Designing a nanobody against a Mesorhizobium nucleotidyl transferase domain protein

The target is a polymerase nucleotidyl transferase domain-containing protein from Mesorhizobium, possibly a single domain of it. Its binding site combines a strand with neighbouring helices and a loop, mixing hydrophobic and charged side chains.

Target sequence: MTAGEIAAYLLGCCGSLGRFESYMFGSTLNGIGEDIDILVVGSVGDALSQLKQELQSASECLPLHILYMQSTEVQHTEFVTREKCVPLTQLASSVAV

Starting nanobody: QVQLVESGGGLVQAEGSLRLSCLVSGDTSDATSIGWYRQAPGKQREFVARIILDRFIVYADSVRGRFTISKDNSKKTLYLQMGSLQPEDTAVYYCRLETLRDYWGQGTQVTVSS

Computed backbone of the complex, before any changes:
């Protein structure tokens, strides 16, 4: 599966995922990697707990590697820029074209 | 199965130092971060420090400059070097490993007397 196909799959099977800023990073963006690295940005709460359960279920089919960060951590580390993260919604839109 | 065991806590005078350890066992191949949290009596558990992807270090503002997080992958051990300790640092300190799920240790008590 391509990065765009993976992103579309996750957005479709994990209904809560669209409520969060979510990104792919790592080697899967540039080709076939073993692990699929996903960043989810958000605060602790019921919505995040539901998302964690959805992503745990998706991990039965995909080799997911999930990093959860708060917005302040992302800003402080400059993680999105430094790790060249790409939003899942952006990746998924490339499959529709 | 992942297990986390904290050690190194104890009673120390203000301005003193302690080094906490967290021994990690089990399969950690899908871990994305590891860190320290603490809980003082009557308070919510609060973030202290974490290492993200073995590359990014984040500290809580209250400990920055006084505490140093590090790990030794060959010993599968996470460390927290605590310096310039104050009575407000008194808490149970927990190690946390983040994978698809959270793993927590039982905690180690740190008590700073004035």
């Amino acid at each position: 599966m391509t990065a765009g196909e993976i992103a579309a799959y996750l957005l479709g099977c994990c209904g809560s995922l669209g409520r969060f800023e979510s990104y792919m990073f790592g080697s899967t963006l540039n080709g076939i990697g073993e692990d699929i690295d996903i960043l989810v940005v958000g605060s602790v709460g019921d919505a995040l707990s539901q998302l964690k359960q959805e992503l745990q279920s998706a991990s039965e089919c995909l080799p997911l590697h999930i990093l959860y960060m708060q917005s302040t951590e992302v800003q402080h580390t400059e993680f999105v820029t430094r790790e060249k993260c790409v939003p899942l919604t952006q990746l998924a839109s490339s499959v529709a074209v | 199965q992942v297990q986390l065991v904290e050690s190194g806590g104890g009673l120390v005078q203000a301005e003193g130092s302690l080094r906490l350890s967290c021994l990690v066992s089990g399969d950690t191949s899908d871990a994305t971060s590891i860190g320290w949290y603490r809980q003082a009596p009557g308070k919510q558990r609060e973030f202290v420090a974490r290492i993200i992807l073995d590359r990014f270090i984040v500290y809580a503002d209250s400990v920055r400059g006084r505490f140093t997080i590090s790990k030794d992958n060959s010993k599968k051990t996470l460390y927290l070097q605590m310096g310039s300790l104050q009575p407000e640092d008194t808490a149970v300190y927990y190690c946390r490993l983040e994978t698809l799920r959270d793993y927590w240790g039982q905690g180690t008590q740190v008590t700073v007397s004035s």

All structures and binding effects described here are computed predictions, not measurements. Numbering runs sequentially along each chain, without an antibody scheme, and residues belong to the binder unless marked as the target's.

At the start, T32 in CDR1 lies against the target strand. In CDR2, R50 and R55 pair with target E73 and E83, while I52, L53 and F56 supply packing. In CDR3, L100 rests on target I66 and D102 pairs with target K52. Each round mutates the template, the best design so far, and its mutations are kept only if predicted binding improves.

1. What does V58Y/T99A do? Result: Predicted binding is reduced. V58 only grazes target E73 and T77, whereas tyrosine packs against target E73 and H76. Position 99 stays peripheral. The ring may be too bulky here, but neither mutation is tested alone.

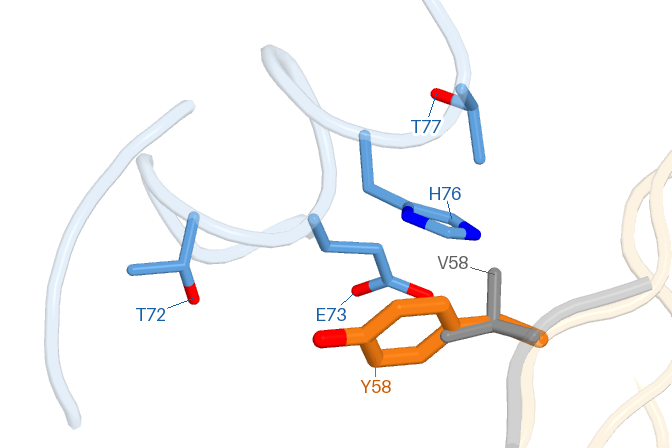
V58Y near target E73, H76 and T77, with the old side chain gray, the new one orange and target residues blue. Dashes in these pictures mark polar contacts in a single prediction; the text goes by what most predictions agree on, which may be fewer bonds.

2. How does F56Y fare? Result: It is predicted to improve binding and enters the template. The ring stays against target T77, F79 and E83, loses its packing with target R82, and gains a hydrogen bond to target E83. The hydroxyl probably suits this hydrophobic patch because a carboxylate lies at its edge.

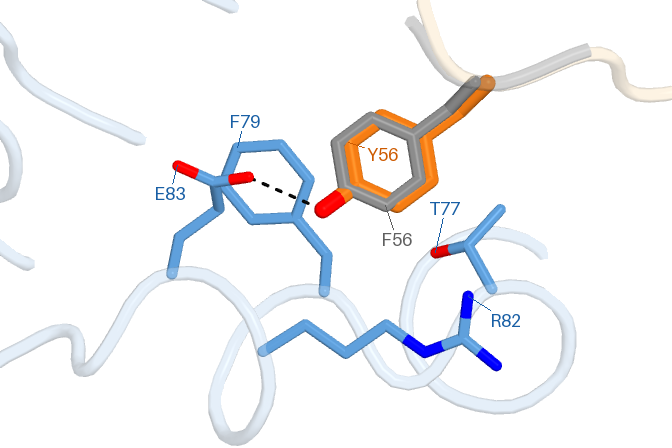
F56Y among target T77, F79, R82 and E83.

3. What follows from T32S/R55G? Result: Predicted binding is greatly reduced. Serine keeps the hydrogen bond to the target I66 backbone but packs only against target L67, giving up target H65 and I66. Glycine removes the salt bridge to target E83, plausibly the greater cost.

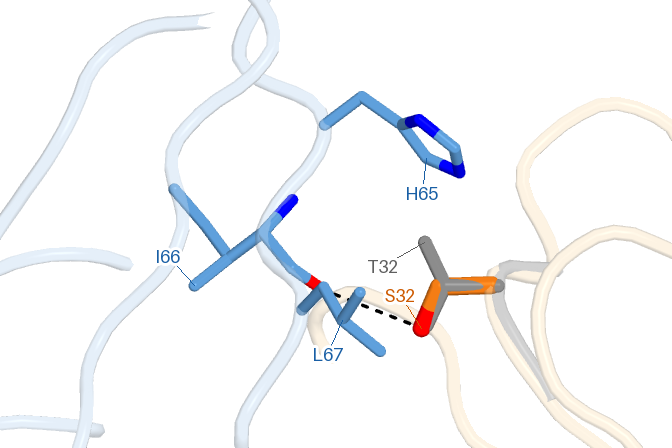
T32S beside target H65, I66 and L67.

4. What is the effect of R50V/L53S? Result: The pair is predicted to be very harmful, and no reliable complex emerges. Valine cannot reproduce R50's salt bridge to target E73 or its hydrogen bond to the target Y68 backbone. Small, polar serine seems a poor substitute for leucine against target F25, L67 and F79.

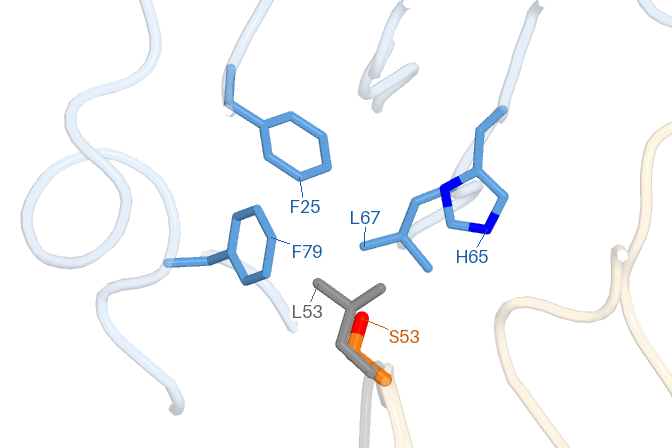
L53S with target F25, L67 and F79.

5. What happens with D102Y? Result: It is predicted to impair binding. Aspartate has little contact with target K52 in this template, while tyrosine packs against it and forms a hydrogen bond. E98 also gains contacts with target Y68, although V58 loses target E73. These mostly added contacts do not explain the decline.

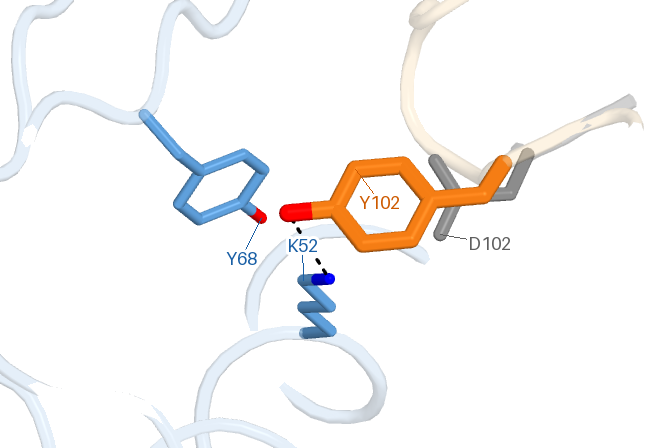
D102Y near target K52 and Y68.

6. How does T32G/T99A compare with the template? Result: Predicted binding is essentially unchanged. Glycine gives up threonine's hydrogen bond and most of its strand packing, and position 99 remains marginal. New packing of Y56 on target R82 and L100 on target Q56 may compensate, so T32's contacts appear dispensable here.

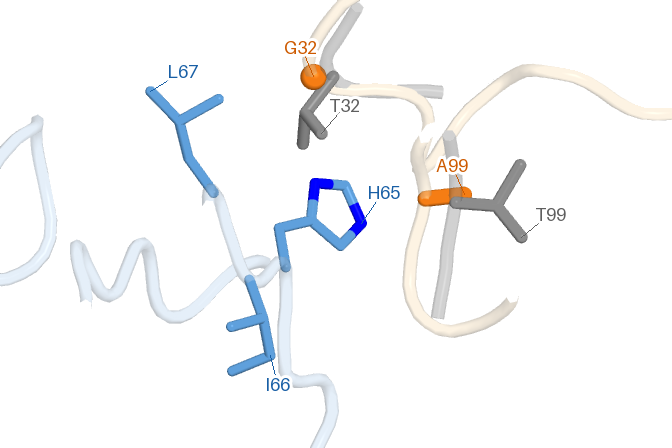
T32G/T99A along target H65, I66 and L67.

7. What comes of E98F/L100F? Result: Predicted binding is reduced. Position 98 makes no lasting contact before or after. F100 extends leucine's packing from target S59 and I66 to target L55, Q56 and L64, but the backbone hydrogen bond to target Q56 disappears. Touching more residues need not mean a better fit.

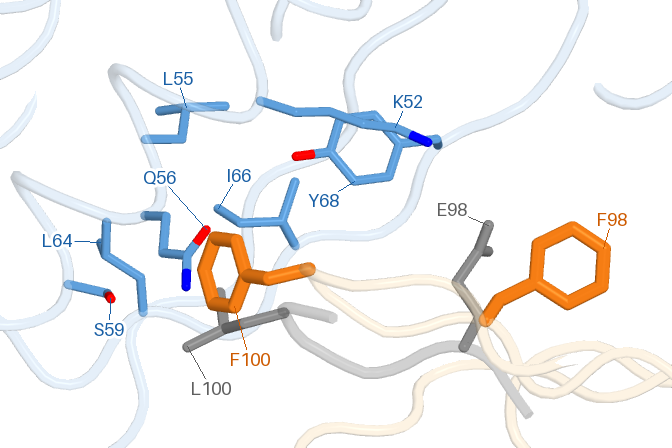
E98F/L100F with target L55, Q56, S59, L64 and I66.

8. What does R101K/D102E do? Result: The pair is predicted to be harmless, with no gain. Both mutations preserve charge, and old and new side chains alike only brush target Q56 and K52, respectively, which probably explains the indifference.

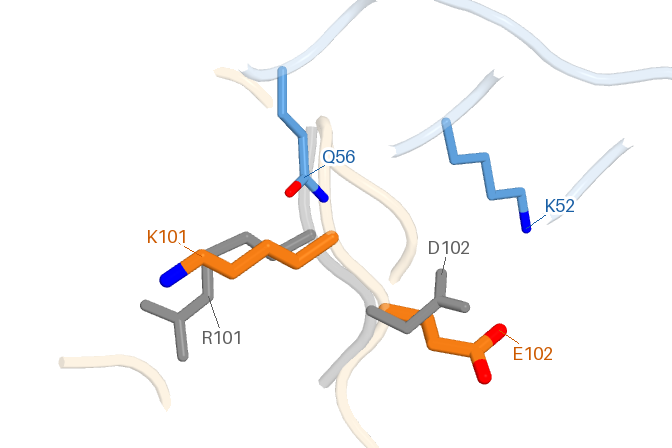
R101K/D102E near target K52 and Q56.

9. How does S29A/D30A/V58L/R101Q fare? Result: Predicted binding is improved, and all four join the template. Leucine adds target T77 to valine's contact with target E73, and R50 now packs against that glutamate too. Positions 29 and 30 still skim target H65, while position 101 loses its faint contact with target Q56. Leucine's longer reach is a plausible cause, but it is not isolated.

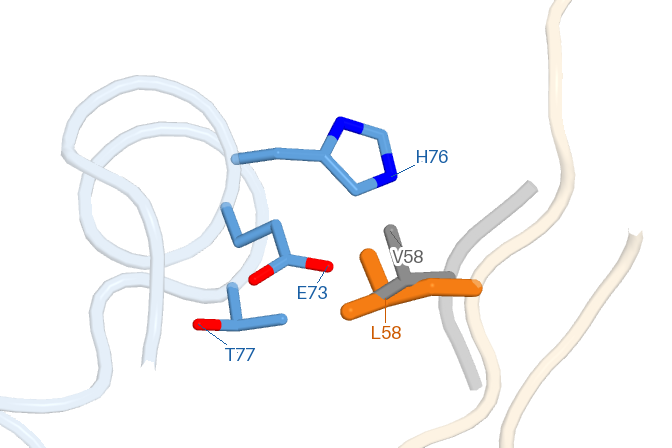
V58L beside target E73, H76 and T77.

10. What is the effect of T32P/L53M/R55L/T99S? Result: The set is predicted to impair binding severely. Methionine preserves packing with target F25 and F79, and position 99 remains peripheral. The likelier costs are L55, which cannot form the salt bridge to target E83, and rigid P32, which retains only target L67 among the strand contacts.

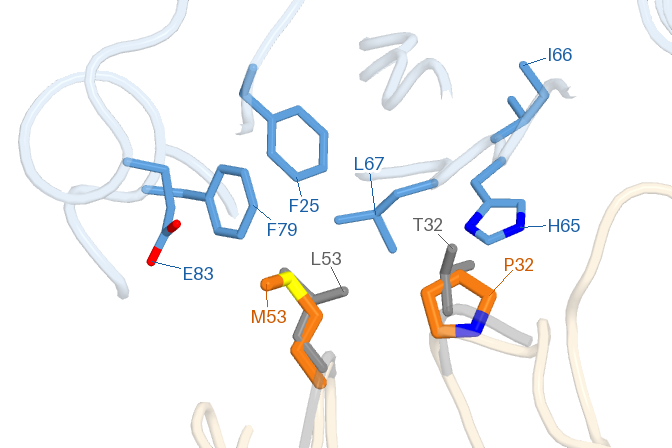
T32P/L53M with target F25, H65, I66, L67 and F79.

11. What follows from R50L/L58A? Result: Predicted binding is sharply reduced, and the nanobody cannot be placed with confidence. Leucine lacks the charge and donor groups with which R50 holds target E73 and Y68. Alanine is probably too short to replace L58 against target E73 and T77.

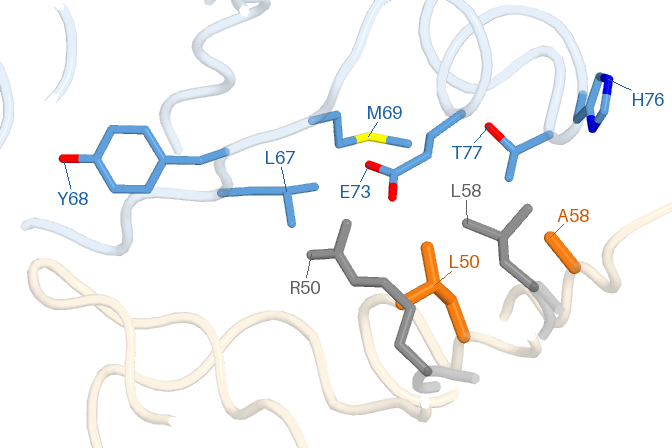
R50L/L58A near target Y68, E73 and T77.

12. What happens with T32R/R55L/Y56P/L100I? Result: The combination is predicted to be very harmful, leaving no dependable binding geometry. It removes both side chains that bond to target E83, puts a long cation beside the strand, and reshapes the residue lying on target S59 and I66. Their shares of the damage cannot be separated.

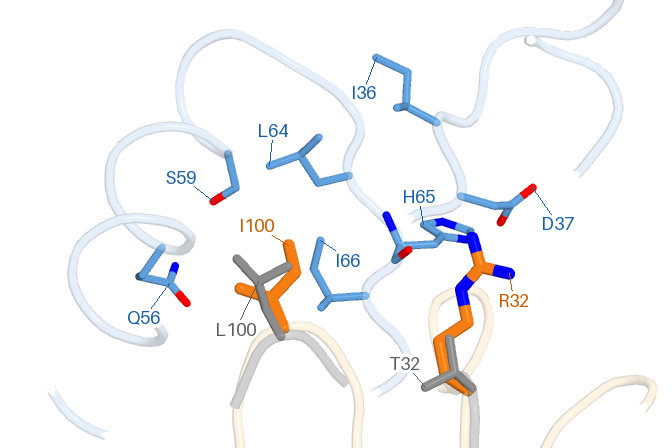
T32R/L100I laid onto the template's pose, near target D37, Q56, S59, H65 and I66.

13. What does D102Y do in the current template? Result: Predicted binding is about the same, so it is not kept. A salt bridge to target K52 gives way to packing against target K52 and Y68. The L100 backbone gains a hydrogen bond to target Y68, and R96 no longer sits near the like charge of target K52. Gains and losses seem to balance, and the contrast with round 5 suggests that the surrounding sequence matters.

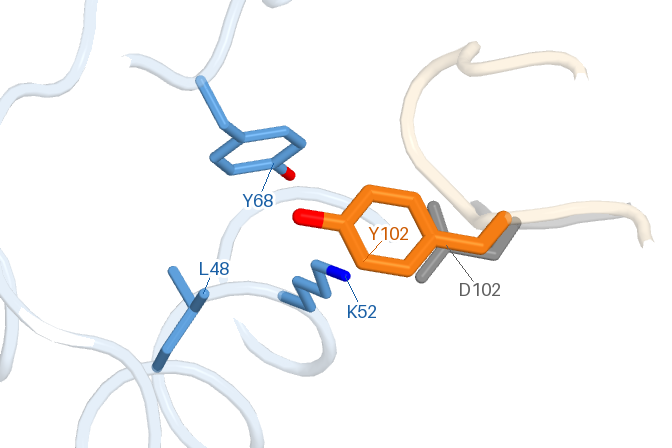
D102Y with target L48, K52 and Y68.

14. How does R50G/L53E/Y56F/L100A fare? Result: Predicted binding is greatly reduced, with no trustworthy model of the complex. The groups through which R50 and Y56 bond to target E73 and E83 are gone. Glutamate brings charge to where leucine meets target F25 and F79, and alanine offers less surface to target I66. Any of these could contribute.

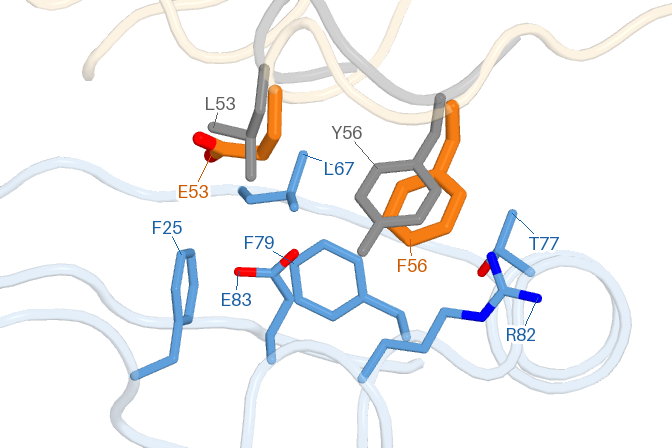
L53E/Y56F laid onto the template's pose, near target F25, L67, F79 and E83.

15. What comes of A29P/T32D? Result: The pair is predicted to impair binding strongly. Aspartate loses the hydrogen bond to target I66 and sits close to target D37, while L53 loses target F25. Since glycine is tolerated at 32 in round 6, repulsion between the acids is a reasonable inference. P29 forfeits only a faint contact with target H65, but might also distort the loop.

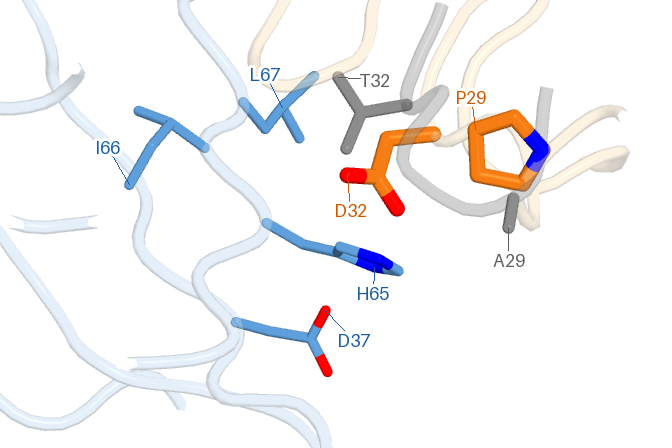
A29P/T32D beside target D37, H65, I66 and L67.

16. What is the effect of S33T/R50H? Result: Predicted binding is reduced. Position 33 grazes target L67 either way. Histidine hydrogen-bonds to target E73 but lacks arginine's salt bridge and its link to the target Y68 backbone. A shorter, mostly neutral side chain probably cannot do both jobs.

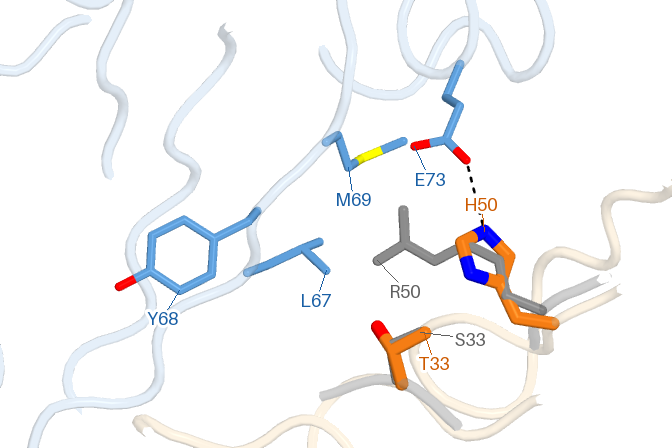
S33T/R50H with target L67, Y68, M69 and E73.

17. What does E98D/D102Y do? Result: The pair is predicted to be helpful and enters the template. Y102 again trades the salt bridge for packing against target K52 and Y68. L100 gains packing with target K52 and a backbone hydrogen bond to target Y68, while Q101 bonds to target Q56. Comparison with round 13 shows that E98D makes the difference alongside Y102. The effect is presumably indirect, since E98 only brushes target Y68 and D98 has no stable contact.

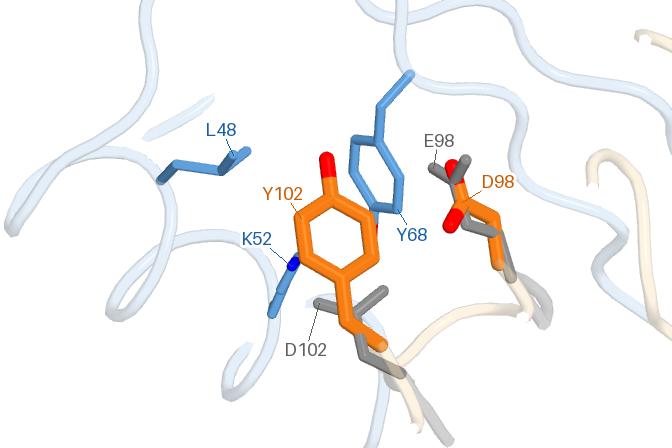
E98D/D102Y near target L48, K52 and Y68.

18. How does S33T/R55S/Y56N/L100N fare? Result: Predicted binding is greatly reduced, and no reliable pose is found. S33 is peripheral, but the other mutations remove the charge paired with target E83, the ring against target T77 and F79, and the leucine against target L55 and I66. Small polar side chains probably replace none of these well.

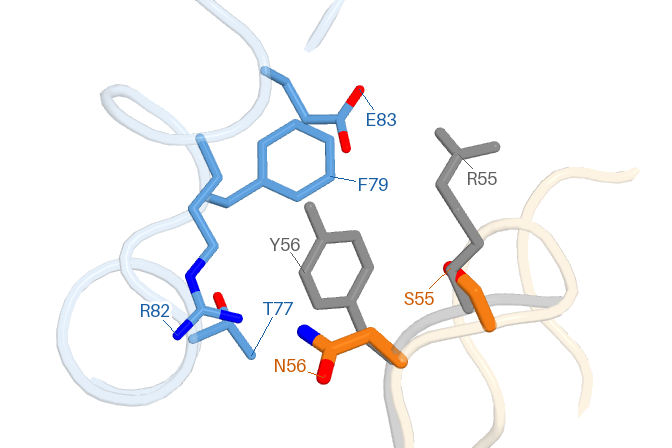
R55S/Y56N laid onto the template's pose, near target T77, F79, R82 and E83.

The best design comes from round 17 and carries S29A/D30A/F56Y/V58L/E98D/R101Q/D102Y. Its predicted binding is greatly improved over the start, and its interface is modelled with confidence.

Final nanobody: QVQLVESGGGLVQAEGSLRLSCLVSGDTAAATSIGWYRQAPGKQREFVARIILDRYILYADSVRGRFTISKDNSKKTLYLQMGSLQPEDTAVYYCRLDTLQYYWGQGTQVTVSS

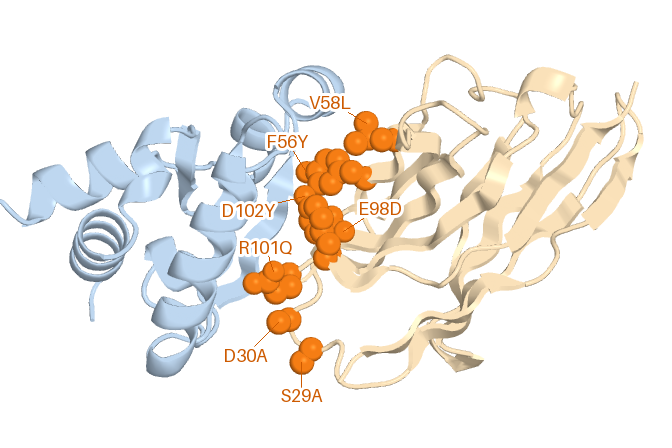
The final complex, with the target pale blue, the binder pale orange and side chains that differ from the start as orange spheres.

The predictions favor a CDR2 that combines charge pairing with hydrophobic packing. Arginines at 50 and 55 meet target E73 and E83, while I52 and L53 cover target F25, L67, M69 and F79. Tyrosine at 56, the clearest individual gain, both packs and hydrogen-bonds, and leucine at 58 lies along the target helix.

Elsewhere, they favor a small, uncharged residue at 32 beside the strand, leucine at 100 against target L55 and I66, and tyrosine at 102 when accompanied by aspartate at 98. They argue against replacing either CDR2 arginine, making 53 polar, removing the ring at 56, placing an acid near target D37, or putting aromatic bulk at 58 or 100, although each of these warnings rests on mutations made in combination.